Designing an antibody Fv against chorismate mutase

The target is chorismate mutase: MTSAPTPPKAKHCETMADVRREIDRLDRELVRLMAERLRYIEEAARVKQDRGTVRDEARIEDVVAKVLAEAGKVNLAPEVAEPVWRLLIERSIAHEYVKFDANKSAAE

The starting Fv, with each chain numbered sequentially: VH: QVQLVQSGGGVVQPGRSLKLSCLASGYTFTNHFMNWVKQRPGRGLEWIGRIFPQQGWTHYNQDFKDRFTISRDKSKNTLYLQMNSLRPEDTAVYYCARKYAGALHDWGQGTLVTVSS VL: DIQMTQSPSTLSASVGDRVTITCKASENVFMSLSWYQQKPGKAPKLLIYGASNLQTGVPSRFSGSGSGTDFTLTISSLQPDDFATYYCGQGFSSSTTFGQGTKVEVK

Computed backbone of the complex, before any changes:
Amino acid sequence: MTSAPTPPKAKHCETMADVRREIDRLDRELVRLMAERLRYIEEAARVKQDRGTVRDEARIEDVVAKVLAEAGKVNLAPEVAEPVWRLLIERSIAHEYVKFDANKSAAE
Amino acid sequence: QVQLVQSGGGVVQPGRSLKLSCLASGYTFTNHFMNWVKQRPGRGLEWIGRIFPQQGWTHYNQDFKDRFTISRDKSKNTLYLQMNSLRPEDTAVYYCARKYAGALHDWGQGTLVTVSS
Amino acid sequence: DIQMTQSPSTLSASVGDRVTITCKASENVFMSLSWYQQKPGKAPKLLIYGASNLQTGVPSRFSGSGSGTDFTLTISSLQPDDFATYYCGQGFSSSTTFGQGTKVEVK
């Protein structure tokens, strides 16, 4: 995949209103990306055959390792990245169970 | 096969320093959190801290942060624990351990450190 | 930090007994809970990861259950090899924290 050459930098802000405006813009982008990520979690629920495979401990650690490797490339502090992604993964697994069970009921 | 081979222990006087080593093999060293765990004689397991070897990022148990430093050498697949200003209560067996699948899956054989006045 | 509390601290049992050890986390750790066995002079050995997954090579008499904050290790029929100290550990947060241990000793 494409390597990330330089870490992103903030625009110079004159006021807290400027800062909040940029954060609000980025939060909208992040929510959109998280929604797309969740659609692929739902695809995983559709593709998996066995409920026991929804949660995969080795995969969880692999995802965290990959996230931290990427964070290193773009200067995202690990004390931010790791807790956020661990919780995101747990909420994603909870969502995947719901979708898995719904898919099985519809297919009956 | 994952192996963690420890070295560097011994008997030291209070106030001295000691550096423990943990040589890793059988997996991609940079991709897994590595941990140090302390066990005093007759006592339970006490987590010291961890490192993510790819970037060198560490997180410590508050009780150890001021005197103990975790580091690694990626080219040698080796994890280190630097222990400074040693006290008699630092007398313990020290384990390195690899985090895999959410657990401390692989453990070194342990290194005895004795701090005696 | 997430505190892990094991119960009991010491347990006397006979071969053949069903042994139950509990572990309580101070905060939700989801399923990120592991159980370890340790014998004197040896490193800890992983028994259970992800609350209920039996590690390769561990006898099926060991099982784990629970999620969130309350977890249980069960030995269905204690064997002579099972007299040891058992620890739980959480792996959800950036730190790893262990329970204080449960010594299973001969009655």

Every structure and outcome here is a computed prediction, and none is a laboratory measurement.

Q: The starting design is the baseline, and in it VL F30, in CDR-L1, rests against target L87 and E90. True or false: VL F30L is predicted to cost the antibody some of its binding.

A: True, and the predicted loss is large, so the baseline stays. The design has no reliable modelled pose from which to read new contacts. Leucine may cover this patch less well than the broad ring does.

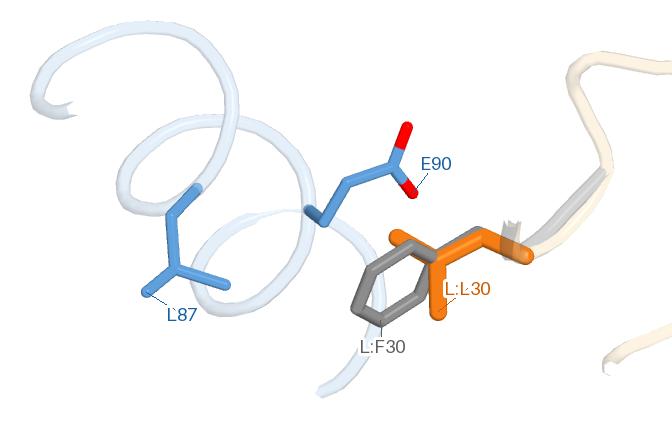
VL F30L laid onto the baseline pose, with the old side chain gray, the new one orange, and target L87 and E90 blue. Throughout, dashed lines are the polar contacts of just the one model drawn; only those that persist from model to model count as bonds in the text.

Q: VH W57, in CDR-H2, lies against target L68, A71, G72 and P78. Is VH W57Y predicted to be affinity-enhancing, affinity-reducing or affinity-neutral?

A: Affinity-enhancing in the prediction, and the edit joins the baseline. Tyrosine keeps the packing with target L68 and P78, gives up A71, and hydrogen-bonds to the backbone of G72. It probably suits the site by pairing a ring for the nonpolar surface with a hydroxyl for the exposed backbone.

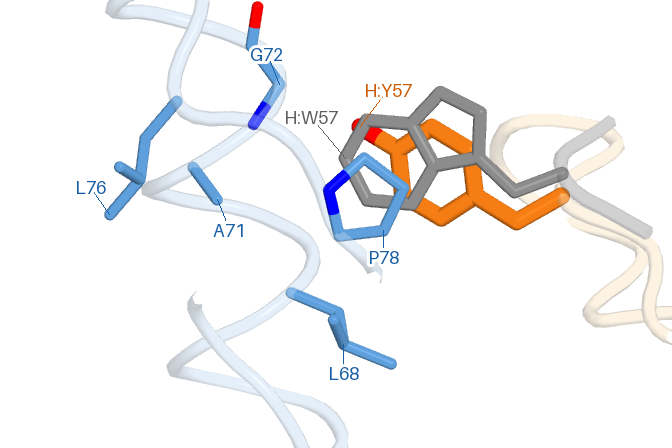
VH W57Y beside target L68, A71, G72, L76 and P78.

Q: VH F33, in CDR-H1, contacts target L68. How would you classify the effect of VH F33Y on predicted affinity: enhancing, neutral or detrimental?

A: Strongly detrimental in the prediction, so phenylalanine stays. No dependable pose emerges. The only addition is a hydroxyl, which may lack room here or be buried without a hydrogen-bond partner.

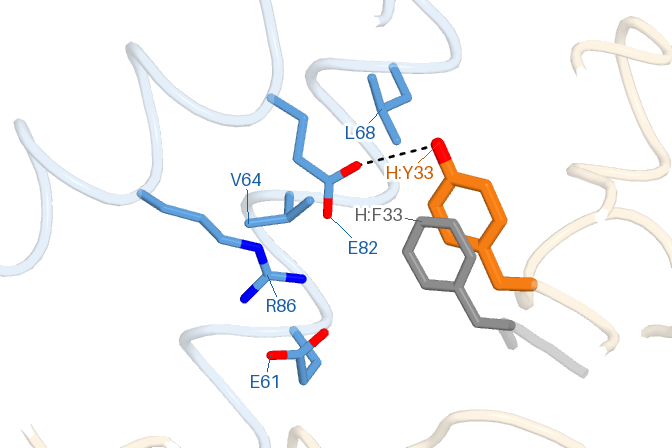
VH F33Y among target E61, V64, L68, E82 and R86.

Q: VL M31, in CDR-L1, leans on target R55. True or false: VL M31Q would cost some predicted binding.

A: False; predicted binding is about the same, and the baseline keeps methionine. Glutamine still lies against target R55 and adds a hydrogen bond to it. That bond may only repay the cost of taking the polar groups away from water.

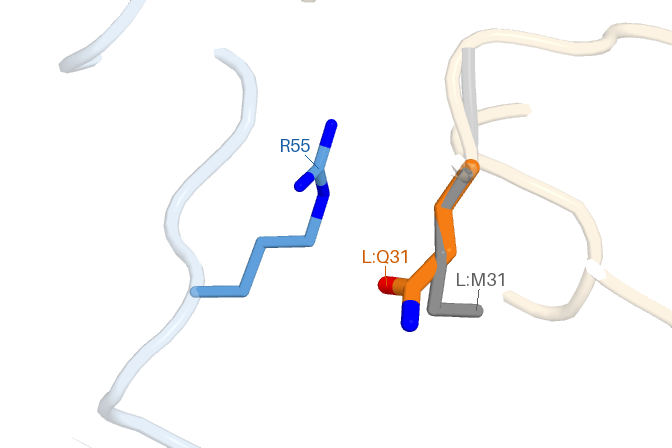
VL M31Q next to target R55.

Q: VH G102, in CDR-H3, only grazes target E57 and E61. Which category fits the prediction for VH G102S: affinity-enhancing, affinity-reducing or affinity-neutral?

A: Affinity-enhancing, as modelled, and serine is carried forward. It hydrogen-bonds to target E57. Elsewhere, VH Q55 gains a hydrogen bond to the backbone of target L68, while VH Y57 gains contact with target E79 and a hydrogen bond to E82. A small donor suits a carboxylate, but the benefit could also come from these wider adjustments.

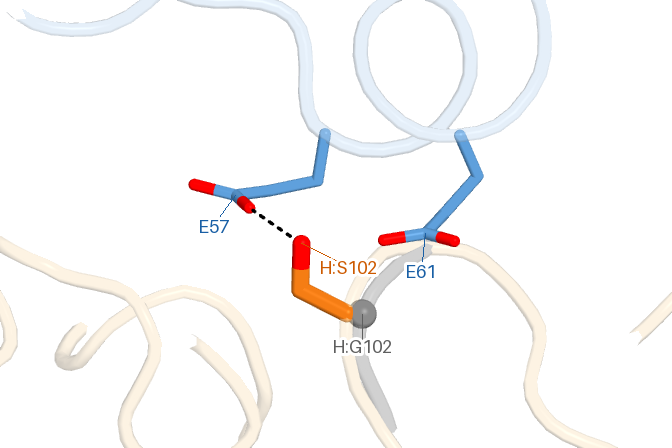
VH G102S beside target E57 and E61.

Q: VH K99, in CDR-H3, lies against target E61 and forms a salt bridge with it, close to the positive charge of target R86. Is the expected effect of VH K99R on affinity enhancing, neutral or detrimental?

A: Detrimental in the prediction, so lysine stays. Arginine has the same partners, but CDR-H2 loses the contacts of VH Q54 with target A69, VH Q55 with target L68, and VH Y57 with target E79. The bulkier charged group may shift the antibody enough to loosen that loop.

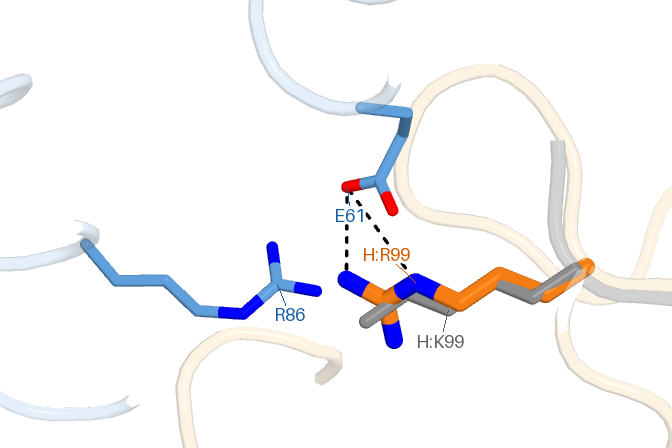
VH K99R with target E61 and R86.

Q: VH A101, in CDR-H3, sits against target E57. True or false: VH A101D is expected to weaken binding.

A: True; predicted binding falls sharply, and the edit is dropped. Aspartate still touches target E57, makes a salt bridge with R55, and hydrogen-bonds through its backbone to E61. However, its charge sits close to both glutamates, and the CDR-H2 contacts lost in the previous design go again, although VH Y57 regains its bond to target G72. Repulsion probably outweighs the new bonds.

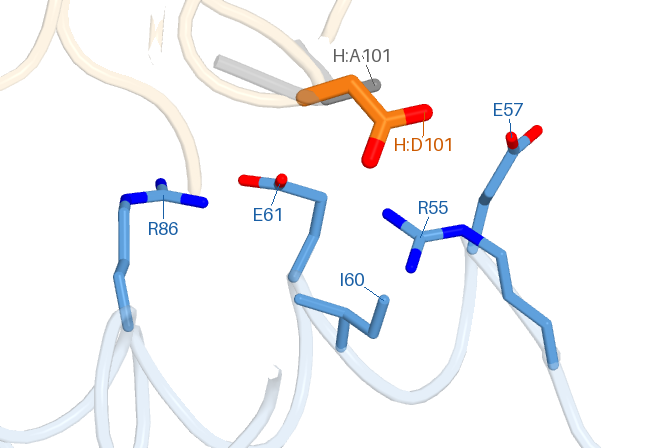
VH A101D, with the baseline laid onto the new pose, near target R55, E57, I60, E61 and R86.

Q: VH F52, in CDR-H2, covers target A65 and L68. Would you categorise VH F52L as affinity-enhancing, affinity-reducing or affinity-neutral in the prediction?

A: Affinity-neutral, as computed, and the baseline is unchanged. Leucine keeps target L68 but no longer reaches A65. Other contacts rearrange: for example, VL S94 gains a hydrogen bond to target E82, while VH F33 loses touch with that residue and VH Q55 loses its bond to target L68. The gains and losses appear to balance.

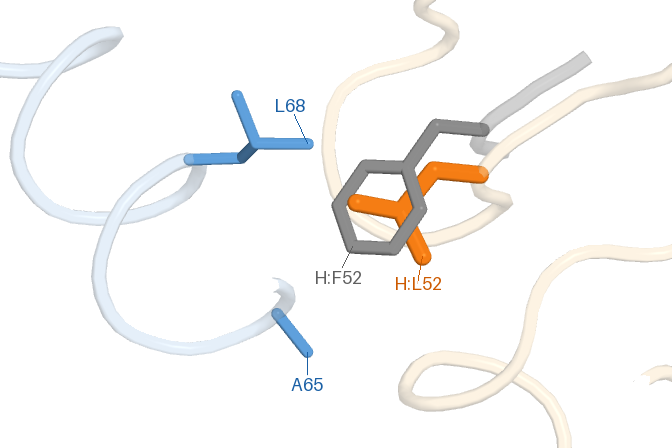
VH F52L beside target A65 and L68.

Q: In the current baseline, VH F33 touches target E82 as well as L68. In this setting, is the predicted effect of VH F33Y on affinity enhancing, neutral or detrimental?

A: Again strongly detrimental in the prediction, and again not kept. The pose is too uncertain to show a cause, but the repeat suggests that this site has little tolerance for a hydroxyl on the ring.

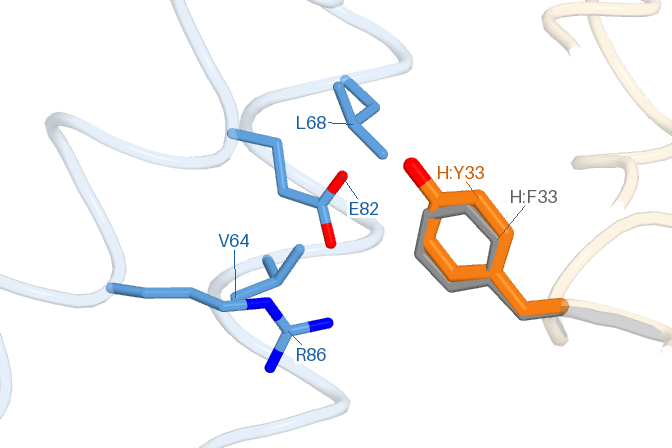
VH F33Y laid onto the baseline pose, with target V64, L68, E82 and R86.

Q: VH Q55, in CDR-H2, hydrogen-bonds to the backbone of target L68. True or false: VH Q55I would cost the antibody some predicted binding.

A: False; it gains predicted binding and becomes the baseline. Isoleucine gives up the hydrogen bond and nestles against target L68 and P78, while a bond between VL S32 and target R55 also goes. Covering the nonpolar patch alongside VH Y57 seems to be worth more than those polar contacts.

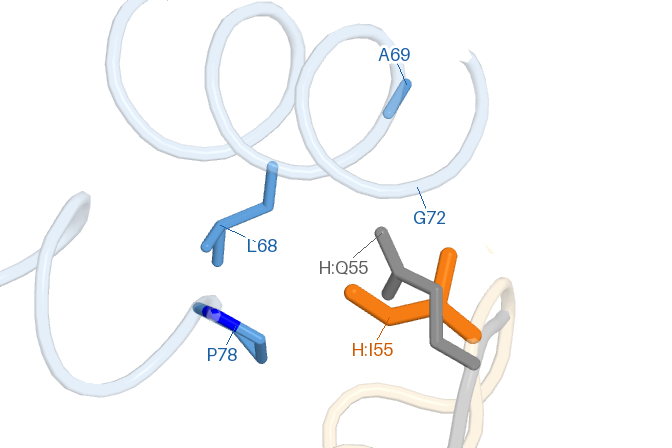
VH Q55I among target L68, A69, G72 and P78.

Q: VH S102 now rests against target E57 and hydrogen-bonds to it. Is the reversal VH S102G predicted to be affinity-enhancing, affinity-reducing or affinity-neutral?

A: Affinity-neutral in the prediction, and the baseline keeps serine. Glycine only brushes target E57 and E61, and VH Y100 loses contact with target A58. Serine helped earlier, so its value seems to depend on context, perhaps mattering less once VH I55 is in place.

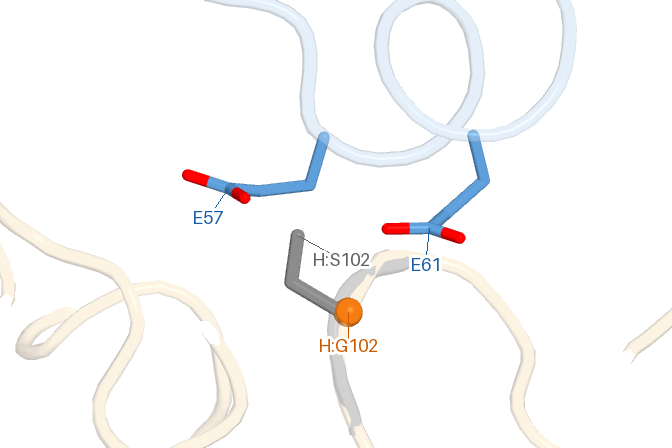
VH S102G beside target E57 and E61.

Q: VH R50, in CDR-H2, forms a salt bridge with target E82 while lying near the like charge of target R86. How would you classify VH R50N for modelled affinity: enhancing, neutral or detrimental?

A: Detrimental, as modelled, so arginine stays. Asparagine makes no lasting contact with the target. Hydrogen bonds appear from VH Y57 to the backbone of target P78 and from VL S32 to target R55, but they apparently cannot replace the salt bridge, even with the nearby repulsion removed.

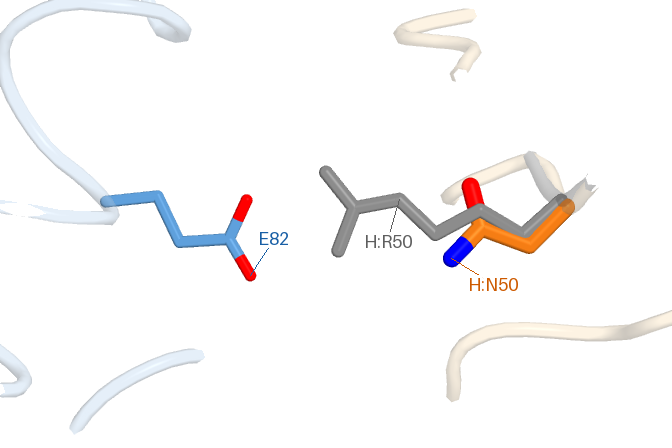
VH R50N near target E82.

Q: VH Y57 lies across target L68, P78, E79 and E82, with a hydrogen bond to E82. True or false: VH Y57N is predicted to lose binding.

A: True, predicted binding is lost, and tyrosine stays. Asparagine reaches only target P78. VH Q54 also parts from target A69, and VL F92 from target E90. A small polar group probably cannot span this surface, whereas tyrosine offers both a ring, as tryptophan did, and a well-placed hydroxyl.

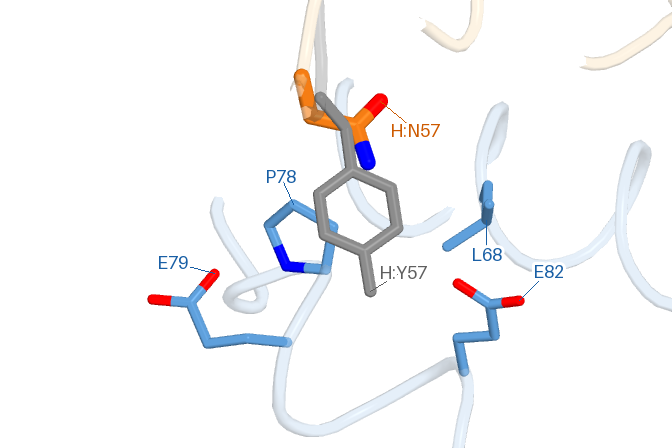
VH Y57N with target L68, P78, E79 and E82.

Q: VH A101 now contacts target E57 and A58. Which prediction would you make for VH A101S: affinity-enhancing, affinity-reducing or affinity-neutral?

A: Affinity-neutral, as computed, so alanine remains. Serine keeps target E57 and lets go of A58. A small, uncharged polar group is tolerated, which supports the idea that aspartate suffers here mainly through its charge.

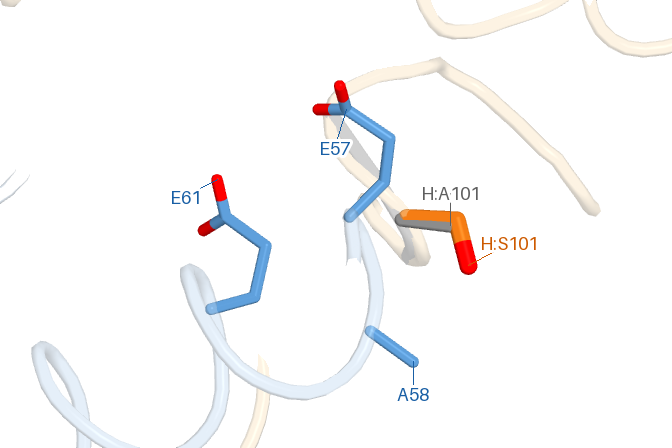
VH A101S beside target E57, A58 and E61.

Q: VL F30 still rests against target L87 and E90. Is the computed effect of VL F30K on affinity enhancing, neutral or detrimental?

A: Neutral in the prediction, and phenylalanine is retained. Lysine leaves that patch and lies against target R55, while VL S32 gains hydrogen bonds to target R55 and E57. Contacts lapse between VH F33 and target E82, VL Y49 and target E57, and VL F92 and target R86. The new bonds may make up for the lost packing.

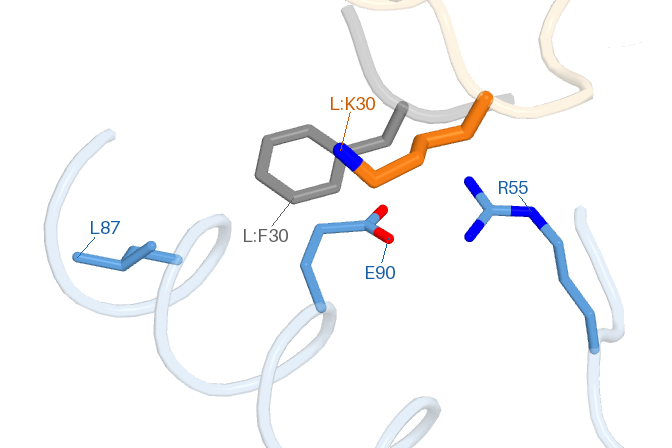
VL F30K with target R55, L87 and E90.

Q: VL G50, in CDR-L2, makes only glancing contact with target E57. True or false: VL G50D would cost some predicted binding.

A: True, the predicted loss is large, and glycine stays. Aspartate presses against target E57, bringing negative charges together. That glutamate loses its hydrogen bond with VH S102 and its contact with VL Y49, and VL F92 comes away from target R86. As with VH A101D, repulsion is the likely cause.

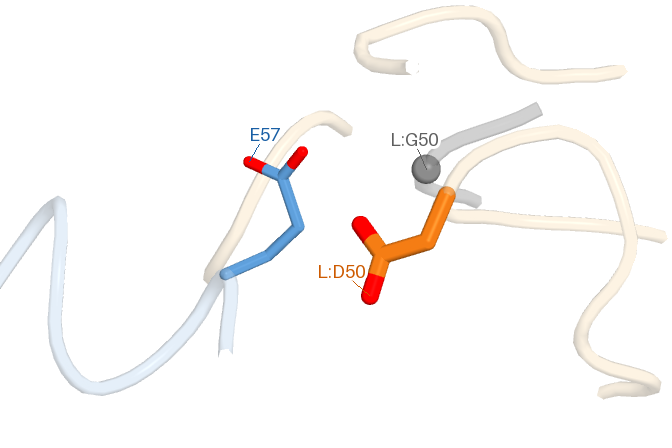
VL G50D next to target E57.

Q: VL F30 contacts target L87 and E90, as it did before any VH edits. On the current baseline, is VL F30L predicted to be affinity-enhancing, affinity-reducing or affinity-neutral?

A: Strongly affinity-reducing in the prediction, so the baseline stands. Leucine keeps target E90 but misses L87, and the contacts of VL Y49 with target E57 and VL F92 with target R86 disappear. Losing the ring cannot be the whole explanation, since lysine is tolerated. Leucine may give up packing without gaining the compensating hydrogen bonds seen in the lysine design.

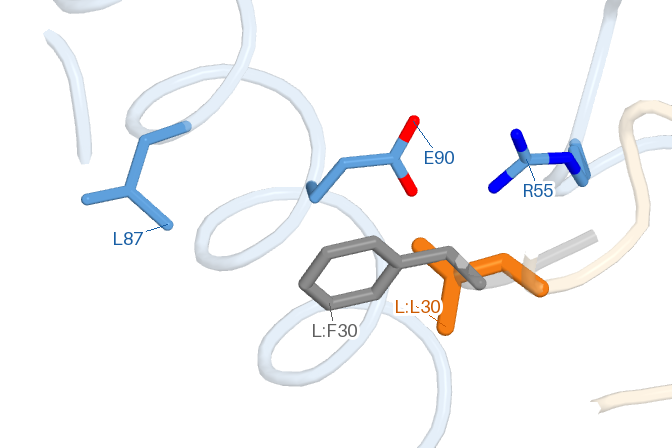
VL F30L with target R55, L87 and E90.

The best design overall carries VH Q55I/W57Y/G102S with VL unchanged. It is predicted to bind far better than the start, and its interface is modelled with confidence.

Its sequence is: VH: QVQLVQSGGGVVQPGRSLKLSCLASGYTFTNHFMNWVKQRPGRGLEWIGRIFPQIGYTHYNQDFKDRFTISRDKSKNTLYLQMNSLRPEDTAVYYCARKYASALHDWGQGTLVTVSS VL: DIQMTQSPSTLSASVGDRVTITCKASENVFMSLSWYQQKPGKAPKLLIYGASNLQTGVPSRFSGSGSGTDFTLTISSLQPDDFATYYCGQGFSSSTTFGQGTKVEVK

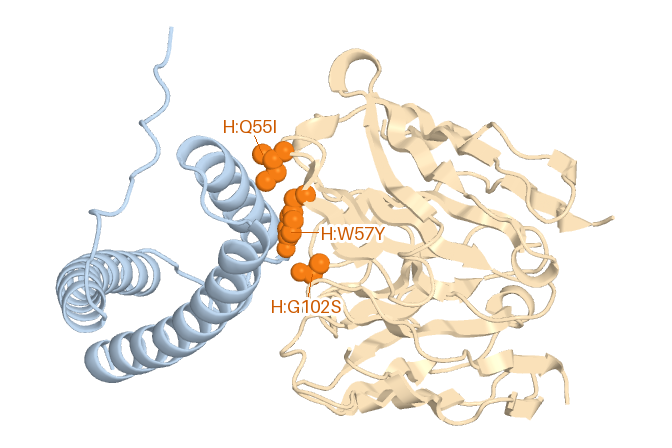
The final complex, with the target pale blue, the antibody pale orange, and the side chains of VH Q55I/W57Y/G102S as orange spheres.

The predictions favor a binder that covers the nonpolar surface around target L68 and P78. That means phenylalanine at VH 33, a hydrophobic residue such as phenylalanine or leucine at VH 52, isoleucine at VH 55, and tyrosine at VH 57, where a ring and a hydrogen bond work together.

They also favor positive partners for the target's glutamates, with VH R50 meeting target E82 and lysine, in preference to arginine, at VH 99 meeting target E61. Near target E57, small uncharged residues fit: alanine or serine at VH 101, glycine at VL 50, and serine at VH 102, though glycine does about as well there once VH I55 is present. VL F30 covers target L87 and E90, with lysine a comparable alternative through different contacts, and VL 31 accepts methionine or glutamine.

The largest predicted penalties, and so the changes most worth avoiding, are aspartate beside target E57, tyrosine at VH 33 and leucine at VL 30. Shortening VH R50 or VH Y57 to asparagine also costs predicted binding.